The target was a ketosteroid isomerase-like protein from Solirubrobacter.

Target sequence: MARPDYYGNPAGLTEEIETVRALYDAFERRDVDAMLAAISDDCELFLEGTARLAGRSEPYRGHAGLREYLADVERLWEELVLHATDYRAVPGSVIVMGHITGRREGLDVRRASVWTWKVTAGRATSVKAADLGDMA

Starting binder sequence: MTREEQKKYIRNNGMNSGSLDRLGDFLLDELDKKASSISENSDVDEIVDELIDEFIDQEVDKLQ

Every structure and every effect on binding below came from a computer model's assessment of the interface, and none was measured.

## Mutant 1: E40→I

The binder substitution E40→I was flagged as probably indistinguishable in predicted binding from the starting design, which remained the incumbent. The loop glutamate had rested against target P91, whereas isoleucine only grazed target P91 and G92. A more hydrophobic side chain made no better contact here, and the original contact appeared to be worth little.

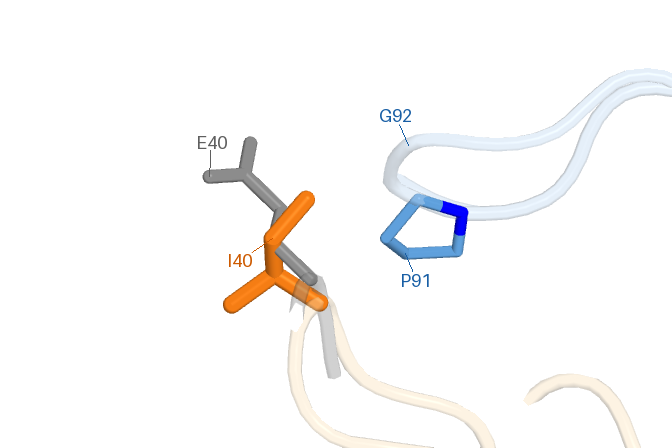
E40→I beside target P91 and G92, with the old side chain in gray, the new one in orange and target residues in blue. In every panel, a dashed line is a polar contact in that particular model; the text follows the consensus of the predictions, so the two can differ.

## Mutant 2: L31→F/V44→L

The L31→F/V44→L variant's predicted grip on the target was far looser than the incumbent's, and the pair was dropped. Binder L31 in helix 2 had lain against target I95, and binder V44 in helix 3 against target V90, S93, I95 and T116. The mutant could not be placed reliably on the target. Two larger side chains may have crowded the area around target I95, but neither could be blamed individually.

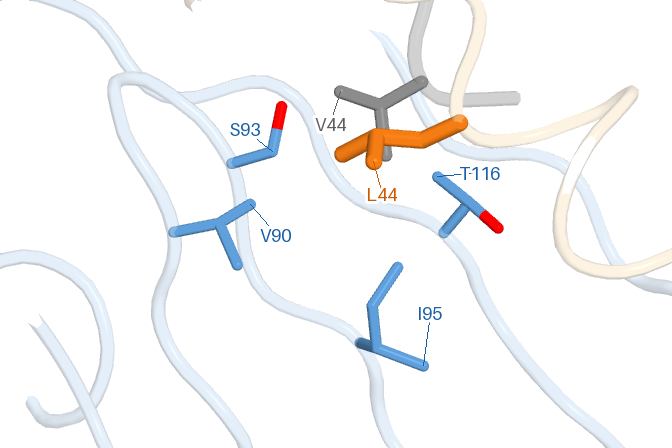
V44→L with target V90, S93, I95 and T116.

## Mutant 3: D45→F

For D45→F, the computed call was better binding, and the mutant became the incumbent. The helix 3 aspartate had touched only target K128. Phenylalanine kept that neighbor and added target F46, T116, K118, S126 and V127, all in strands. Despite its two lysines, this patch apparently suited a broad nonpolar ring better than a short acid, plausibly because lysine offers a long hydrocarbon stem as well as a charge.

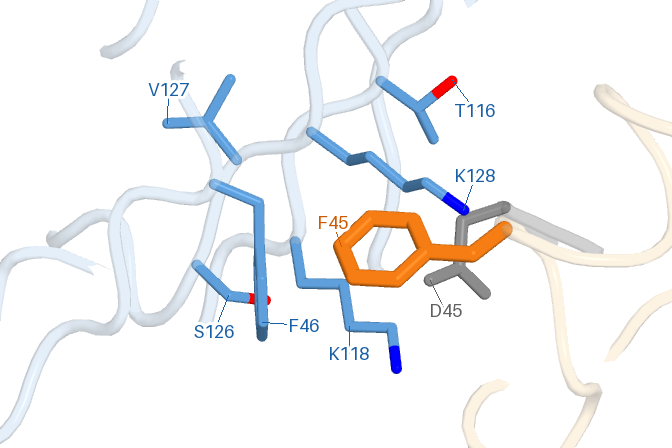
D45→F among target F46, T116, K118, S126, V127 and K128.

## Mutant 4: G24→I/A35→Y

Grafting G24→I/A35→Y onto the incumbent improved its modelled grip, and both helix 2 substitutions were carried forward. Binder G24 had scarcely reached target M97, while isoleucine settled against target D86 and M97. Binder A35 had lacked a stable contact, while tyrosine met target P10, L13, V90 and P91, a nonpolar cluster well suited to an aromatic ring.

Binder N12 also gained a backbone hydrogen bond with target D134, and binder I52 lost contact with target L132. Both larger side chains probably filled vacant space, although their contributions were not separated.

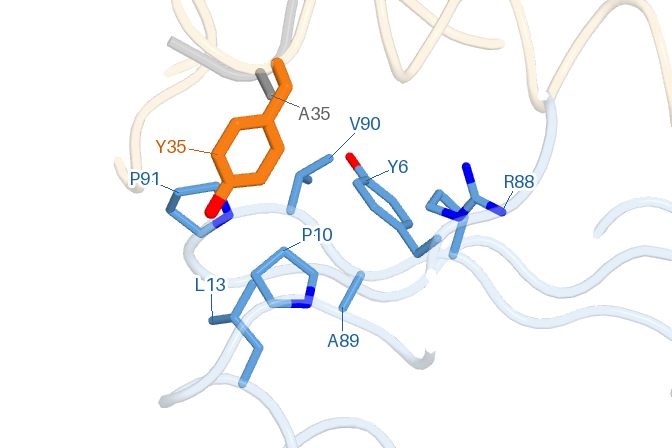
A35→Y with nearby target residues, including P10, L13, V90 and P91.

## Mutant 5: Y35→W/V44→H

With Y35→W/V44→H introduced, predicted affinity held about steady, and the incumbent stayed. Tryptophan kept target P10, V90 and P91 but lost target L13. Binder V44 had been touching target S93 and T116; histidine lay against target G92 and S93 and hydrogen-bonded to the backbone of target P91. Binder V48 picked up target T116, so gains and losses may have balanced.

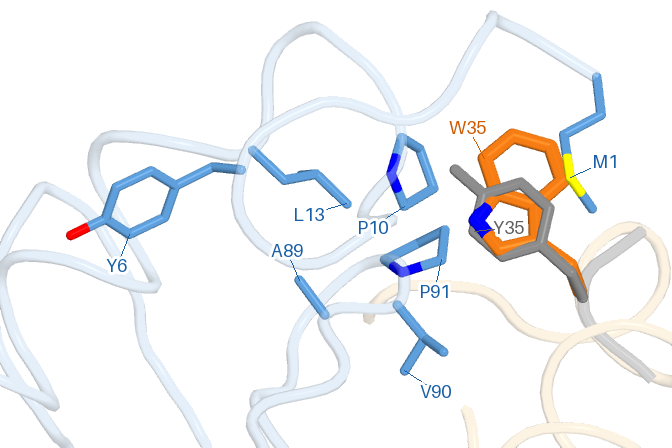
Y35→W with surrounding target residues, including P10, L13, V90 and P91.

## Mutant 6: L28→Y/L31→K

The binder was changed by L28→Y/L31→K, and the predicted outcome for binding was a large decline, so neither was kept. Both helix 2 positions still touched target R88, but position 28 lost target M97 and position 31 lost target I95. Replacing leucines with more polar side chains probably weakened a central hydrophobic contact.

The effects extended to binder L20, which left target A112 and M135, and binder M15, which lost its backbone hydrogen bond with target A136. New contacts from binder M15 to target A112 and L132, and from binder Y35 to target R88, evidently did not compensate.

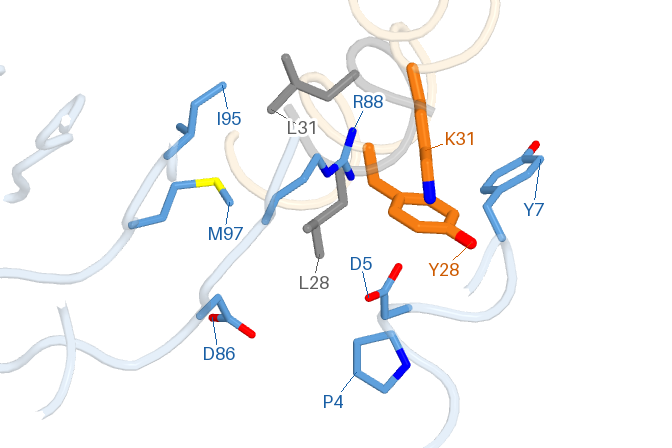
L28→Y/L31→K with target residues including R88, I95 and M97.

## Mutant 7: S39→W/V44→L

S39→W/V44→L was flagged in the prediction as probably far looser than the incumbent and was discarded. Binder S39, in a loop, had only brushed target P91, and binder V44 had sat against target S93 and T116. No dependable bound arrangement emerged. Suspicion fell on V44→L, shared with mutant 2, but it was never tested alone. Since histidine had been tolerated there, any problem with leucine was unlikely to be size alone.

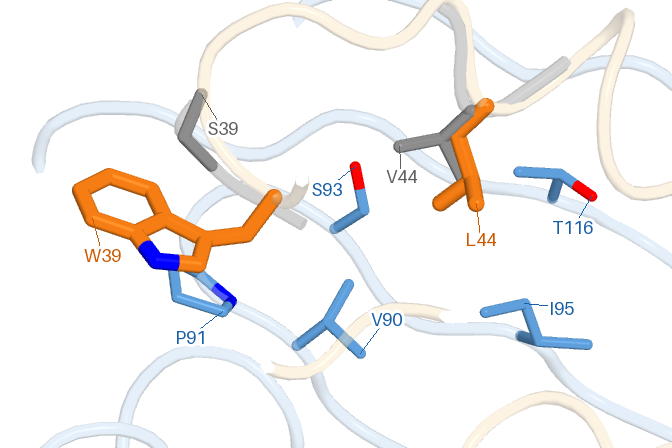
S39→W/V44→L with target V90, P91, S93, I95 and T116.

## Mutant 8: D32→E

The D32→E variant's computed grip was neither appreciably tighter nor looser, leaving the incumbent in place. The helix 2 aspartate had formed a salt bridge with target R88, which glutamate, one methylene longer, hardly contacted. Keeping the charge did not keep the geometry, and the neutral result suggested that this bridge contributed little.

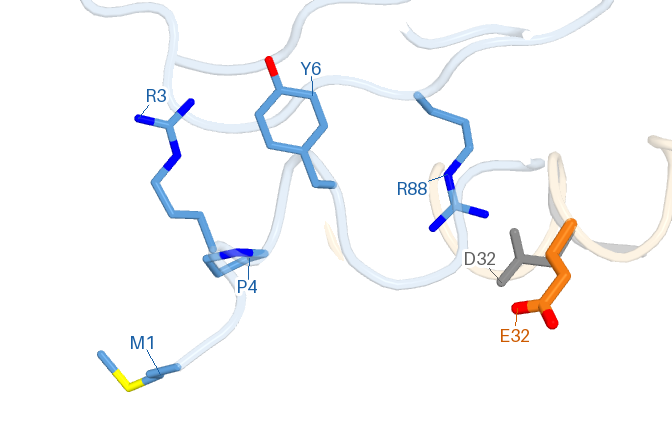
D32→E with target R88, M1, R3, P4 and Y6.

## Mutant 9: D29→G/I38→L

For D29→G/I38→L, the call was no real difference in predicted binding, and the pair was not adopted. Binder position 29 in helix 2 made no persistent target contact as either residue. In the loop, leucine met target V90 as isoleucine had, consistent with either nonpolar shape serving there. Binder M15 gained a contact with target A112, without evident benefit.

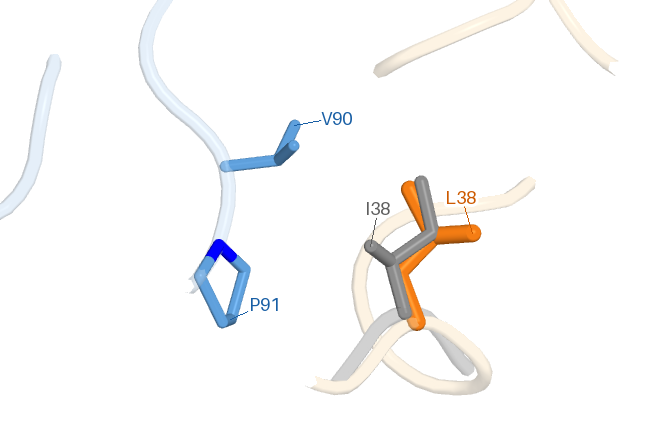
I38→L beside target V90 and P91.

## Mutant 10: L20→Y/F45→Y

Grafting L20→Y/F45→Y onto the incumbent loosened its predicted grip, and both were set aside. Binder L20 in helix 2 had contacted target G98, H99, A112 and M135. Tyrosine lost target M135 but hydrogen-bonded to target T85, H99 and the G98 backbone. Binder Y45 occupied phenylalanine's patch, now with hydrogen bonds to target S126 and the V127 backbone.

Meanwhile, binder M15 lost its backbone bond to target A136, and binder Y35 lost target L13. The new hydrogen bonds may not have repaid those losses and the cost of taking hydroxyl groups out of water, though either tyrosine could have been responsible.

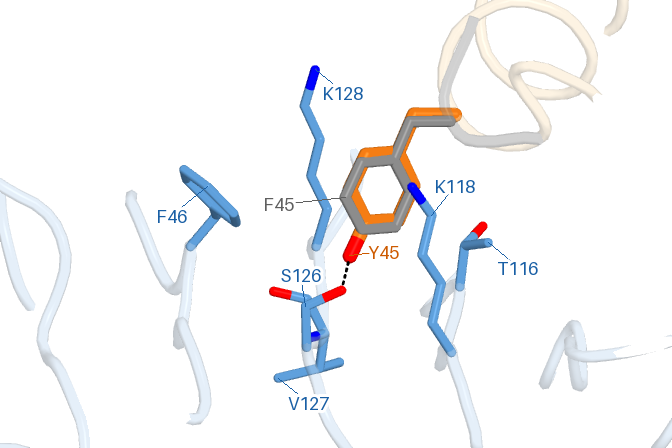
F45→Y among target F46, T116, K118, S126, V127 and K128.

## Mutant 11: L31→E

With L31→E introduced, modelled affinity fell, so the incumbent was retained. Leucine had rested on target R88 and I95, but glutamate held no lasting contact, even with the oppositely charged arginine. Binder L28 traded target R88 for D86, binder Y35 traded target P10 and L13 for R88, and binder M15 gained target A112. This single substitution suggested that a nonpolar residue at position 31 both covered target I95 and helped seat the rest of helix 2.

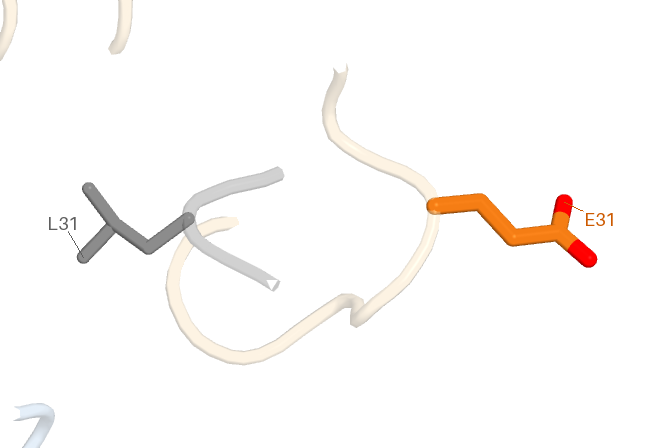
L31→E with the old binder laid onto the new pose and no target residue near enough to draw.

## Mutant 12: L20→F/L31→Y

The binder received L20→F/L31→Y, and the computed outcome was a steep decline in binding, so the incumbent stood. Phenylalanine exchanged target H99 for M97 while keeping target G98, A112 and M135. Tyrosine kept target I95 but exchanged target R88 for V90.

The binder shifted, bringing its M15 onto target L132, its L28 onto target Y7 and its D43 into a salt bridge with target K118. Binder M15 lost its backbone bond to target A136, and binder Y35 lost target P10 and L13. One or both rings may have pushed helix 2 out of its preferred position.

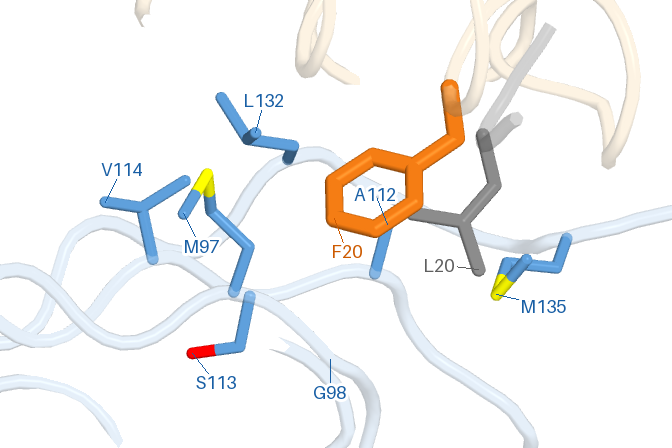
L20→F with target residues including M97, G98, A112 and M135.

## Mutant 13: N12→L/D49→E

N12→L/D49→E was flagged as probably tighter in predicted binding, and it became the incumbent. Binder position 12 in helix 1 kept its hydrogen bond with target D134, a link between backbones that needed no particular side chain. In helix 3, binder D49 had formed a salt bridge with target K128, whereas glutamate found no consistent partner. The contacts did not explain the gain, and neither substitution was tested alone.

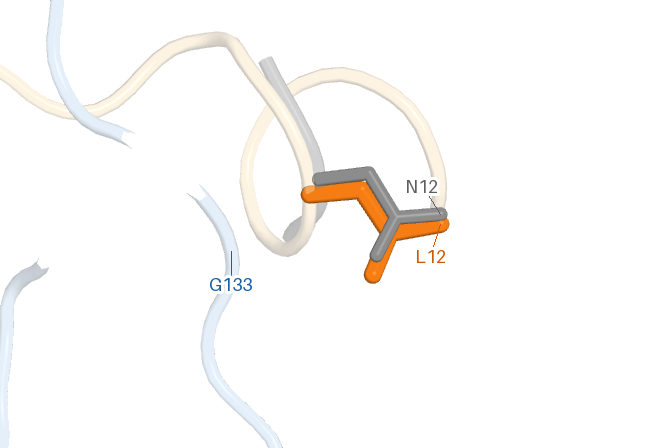
N12→L beside target G133.

## Mutant 14: I24→L/L31→V

The I24→L/L31→V variant's expected grip was much looser than before, and it was not kept. Leucine at position 24 retained target M97 but lost target D86. The shorter valine at position 31 lost target R88 and only skimmed target I95. Binder Y35 also left target P10 and P91, although binder V44 gained target I95. Both replacements were hydrophobic, so reach and branching seemed to matter at one or both sites.

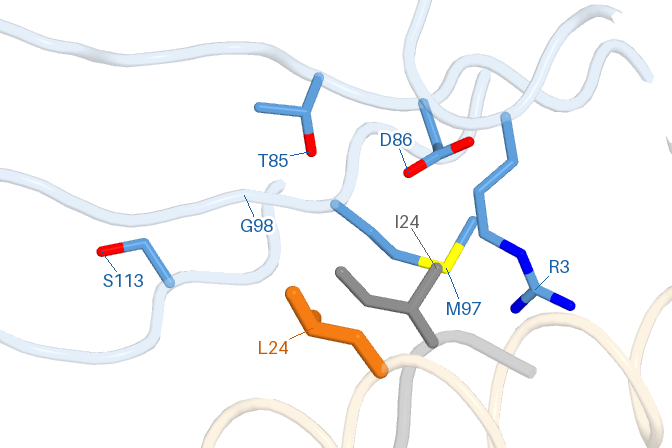
I24→L with target residues including T85, D86, M97 and G98.

## Mutant 15: E40→T/V48→Y

For E40→T/V48→Y, the computed call was far worse binding, and the incumbent remained. Binder E40 had touched target P91, and binder V48 in helix 3 had touched target I95. The mutant yielded no trustworthy placement from which to read contacts. Because position 40 had tolerated isoleucine, the likelier cause was a bulky tyrosine in a space suited to valine, though this was not isolated.

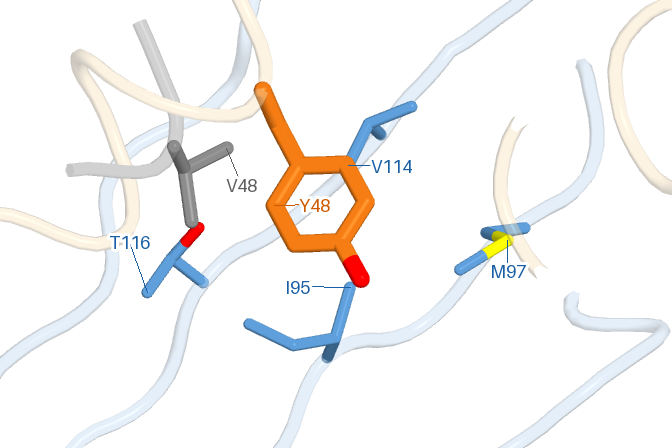
V48→Y with target I95, M97, V114 and T116.

## Mutant 16: D21→V

Grafting D21→V onto the incumbent left its predicted grip essentially unchanged, and the substitution was not carried forward. Neither aspartate nor valine at this helix 2 position engaged the target consistently, so the added nonpolar surface presumably had nothing to cover.

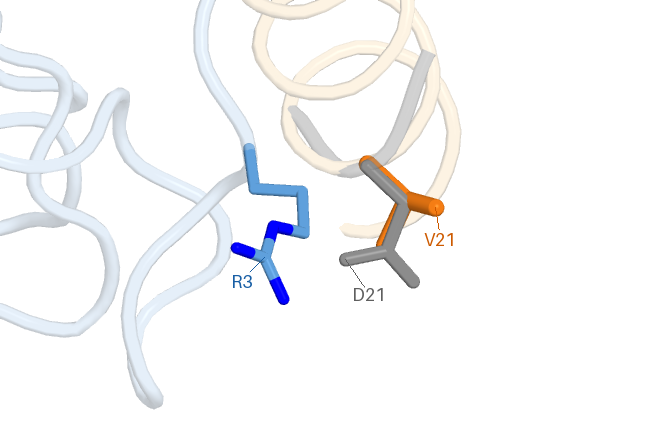
D21→V with target R3.

## Mutant 17: D25→L

With D25→L introduced, computed affinity stayed about level, and the incumbent was kept. This helix 2 position also lacked a stable target contact before and after. As at position 21, exchanging an acid for a hydrophobic residue seemed to matter little outside the contact surface.

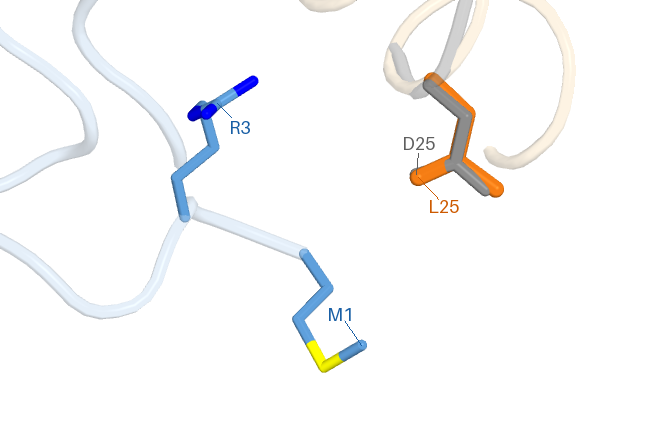
D25→L with target M1 and R3.

## Mutant 18: L20→V/S39→I

The change L20→V/S39→I was made to the binder, and the predicted outcome was a decline in binding, so it was dropped. Binder L20 had spanned target H99, A112 and M135, of which valine reached only M135. Isoleucine at position 39 made firmer contact with target P91 than serine had, but binder E40 lost that same proline and binder Y35 lost target P10. Reduced coverage at position 20 was a plausible cause, although the loop substitution may have contributed.

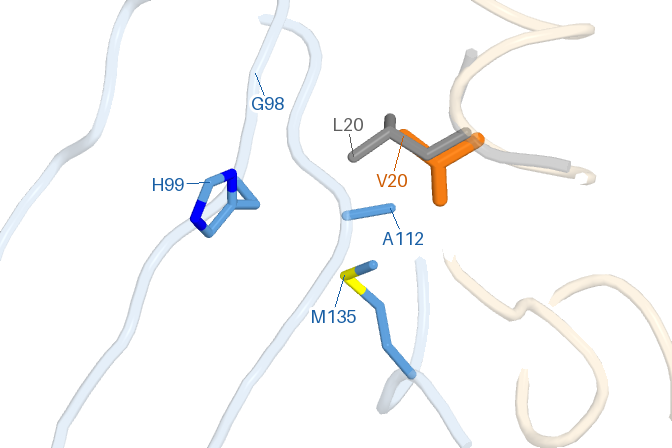
L20→V with target G98, H99, A112 and M135.

## The overall best design

Mutant 13 ranked highest, with far better predicted binding than the start and a confidently modelled interface. It carried N12→L/G24→I/A35→Y/D45→F/D49→E.

Final binder sequence: MTREEQKKYIRLNGMNSGSLDRLIDFLLDELDKKYSSISENSDVFEIVEELIDEFIDQEVDKLQ

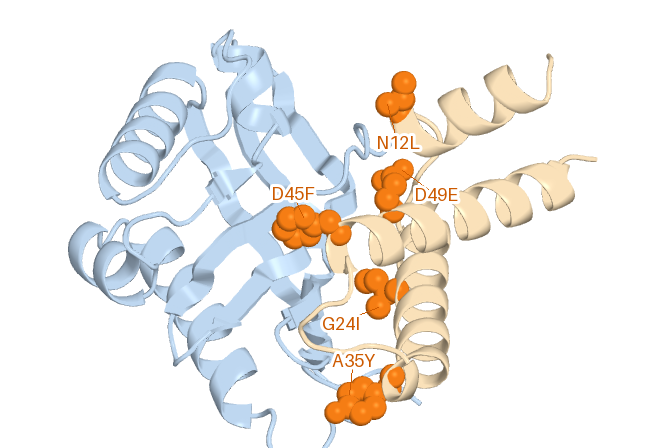
The whole final complex, with the target in pale blue, the binder in pale orange and side chains that differ from the start as orange spheres.

## What the target wanted from a binder

The predictions favored two helices laying closely fitted nonpolar side chains across the target's strands, with binder I24, L27, L28, L31, V48 and I52 covering target I95, M97 and V114. Leucine was preferred at binder position 31, where every replacement appeared in a poorer mutant, although only glutamate was tested alone. Leucine also fared best at position 20, against target H99, A112 and M135, on evidence from paired substitutions.

Aromatic rings were favored at two flanking sites. Binder F45, near target F46, T116 and K128, was the only gain traced to a single substitution. Binder Y35 covered target P10, L13, V90 and P91, shared its credit with binder I24, and appeared replaceable by tryptophan. Binder R11, L12 and M15 added backbone hydrogen bonds to target G133, D134 and A136, the last of which disappeared in several poorer mutants.

The predictions argued against charge at binder position 31 and, less directly, against rings or valine at positions 20 and 31, leucine at 44 and tyrosine at 48. Extra hydrogen bonds did not ensure a gain, the salt bridges from binder D32 and D49 seemed dispensable, and hydrophobic residues at positions 21, 25 and 40 brought no predicted benefit.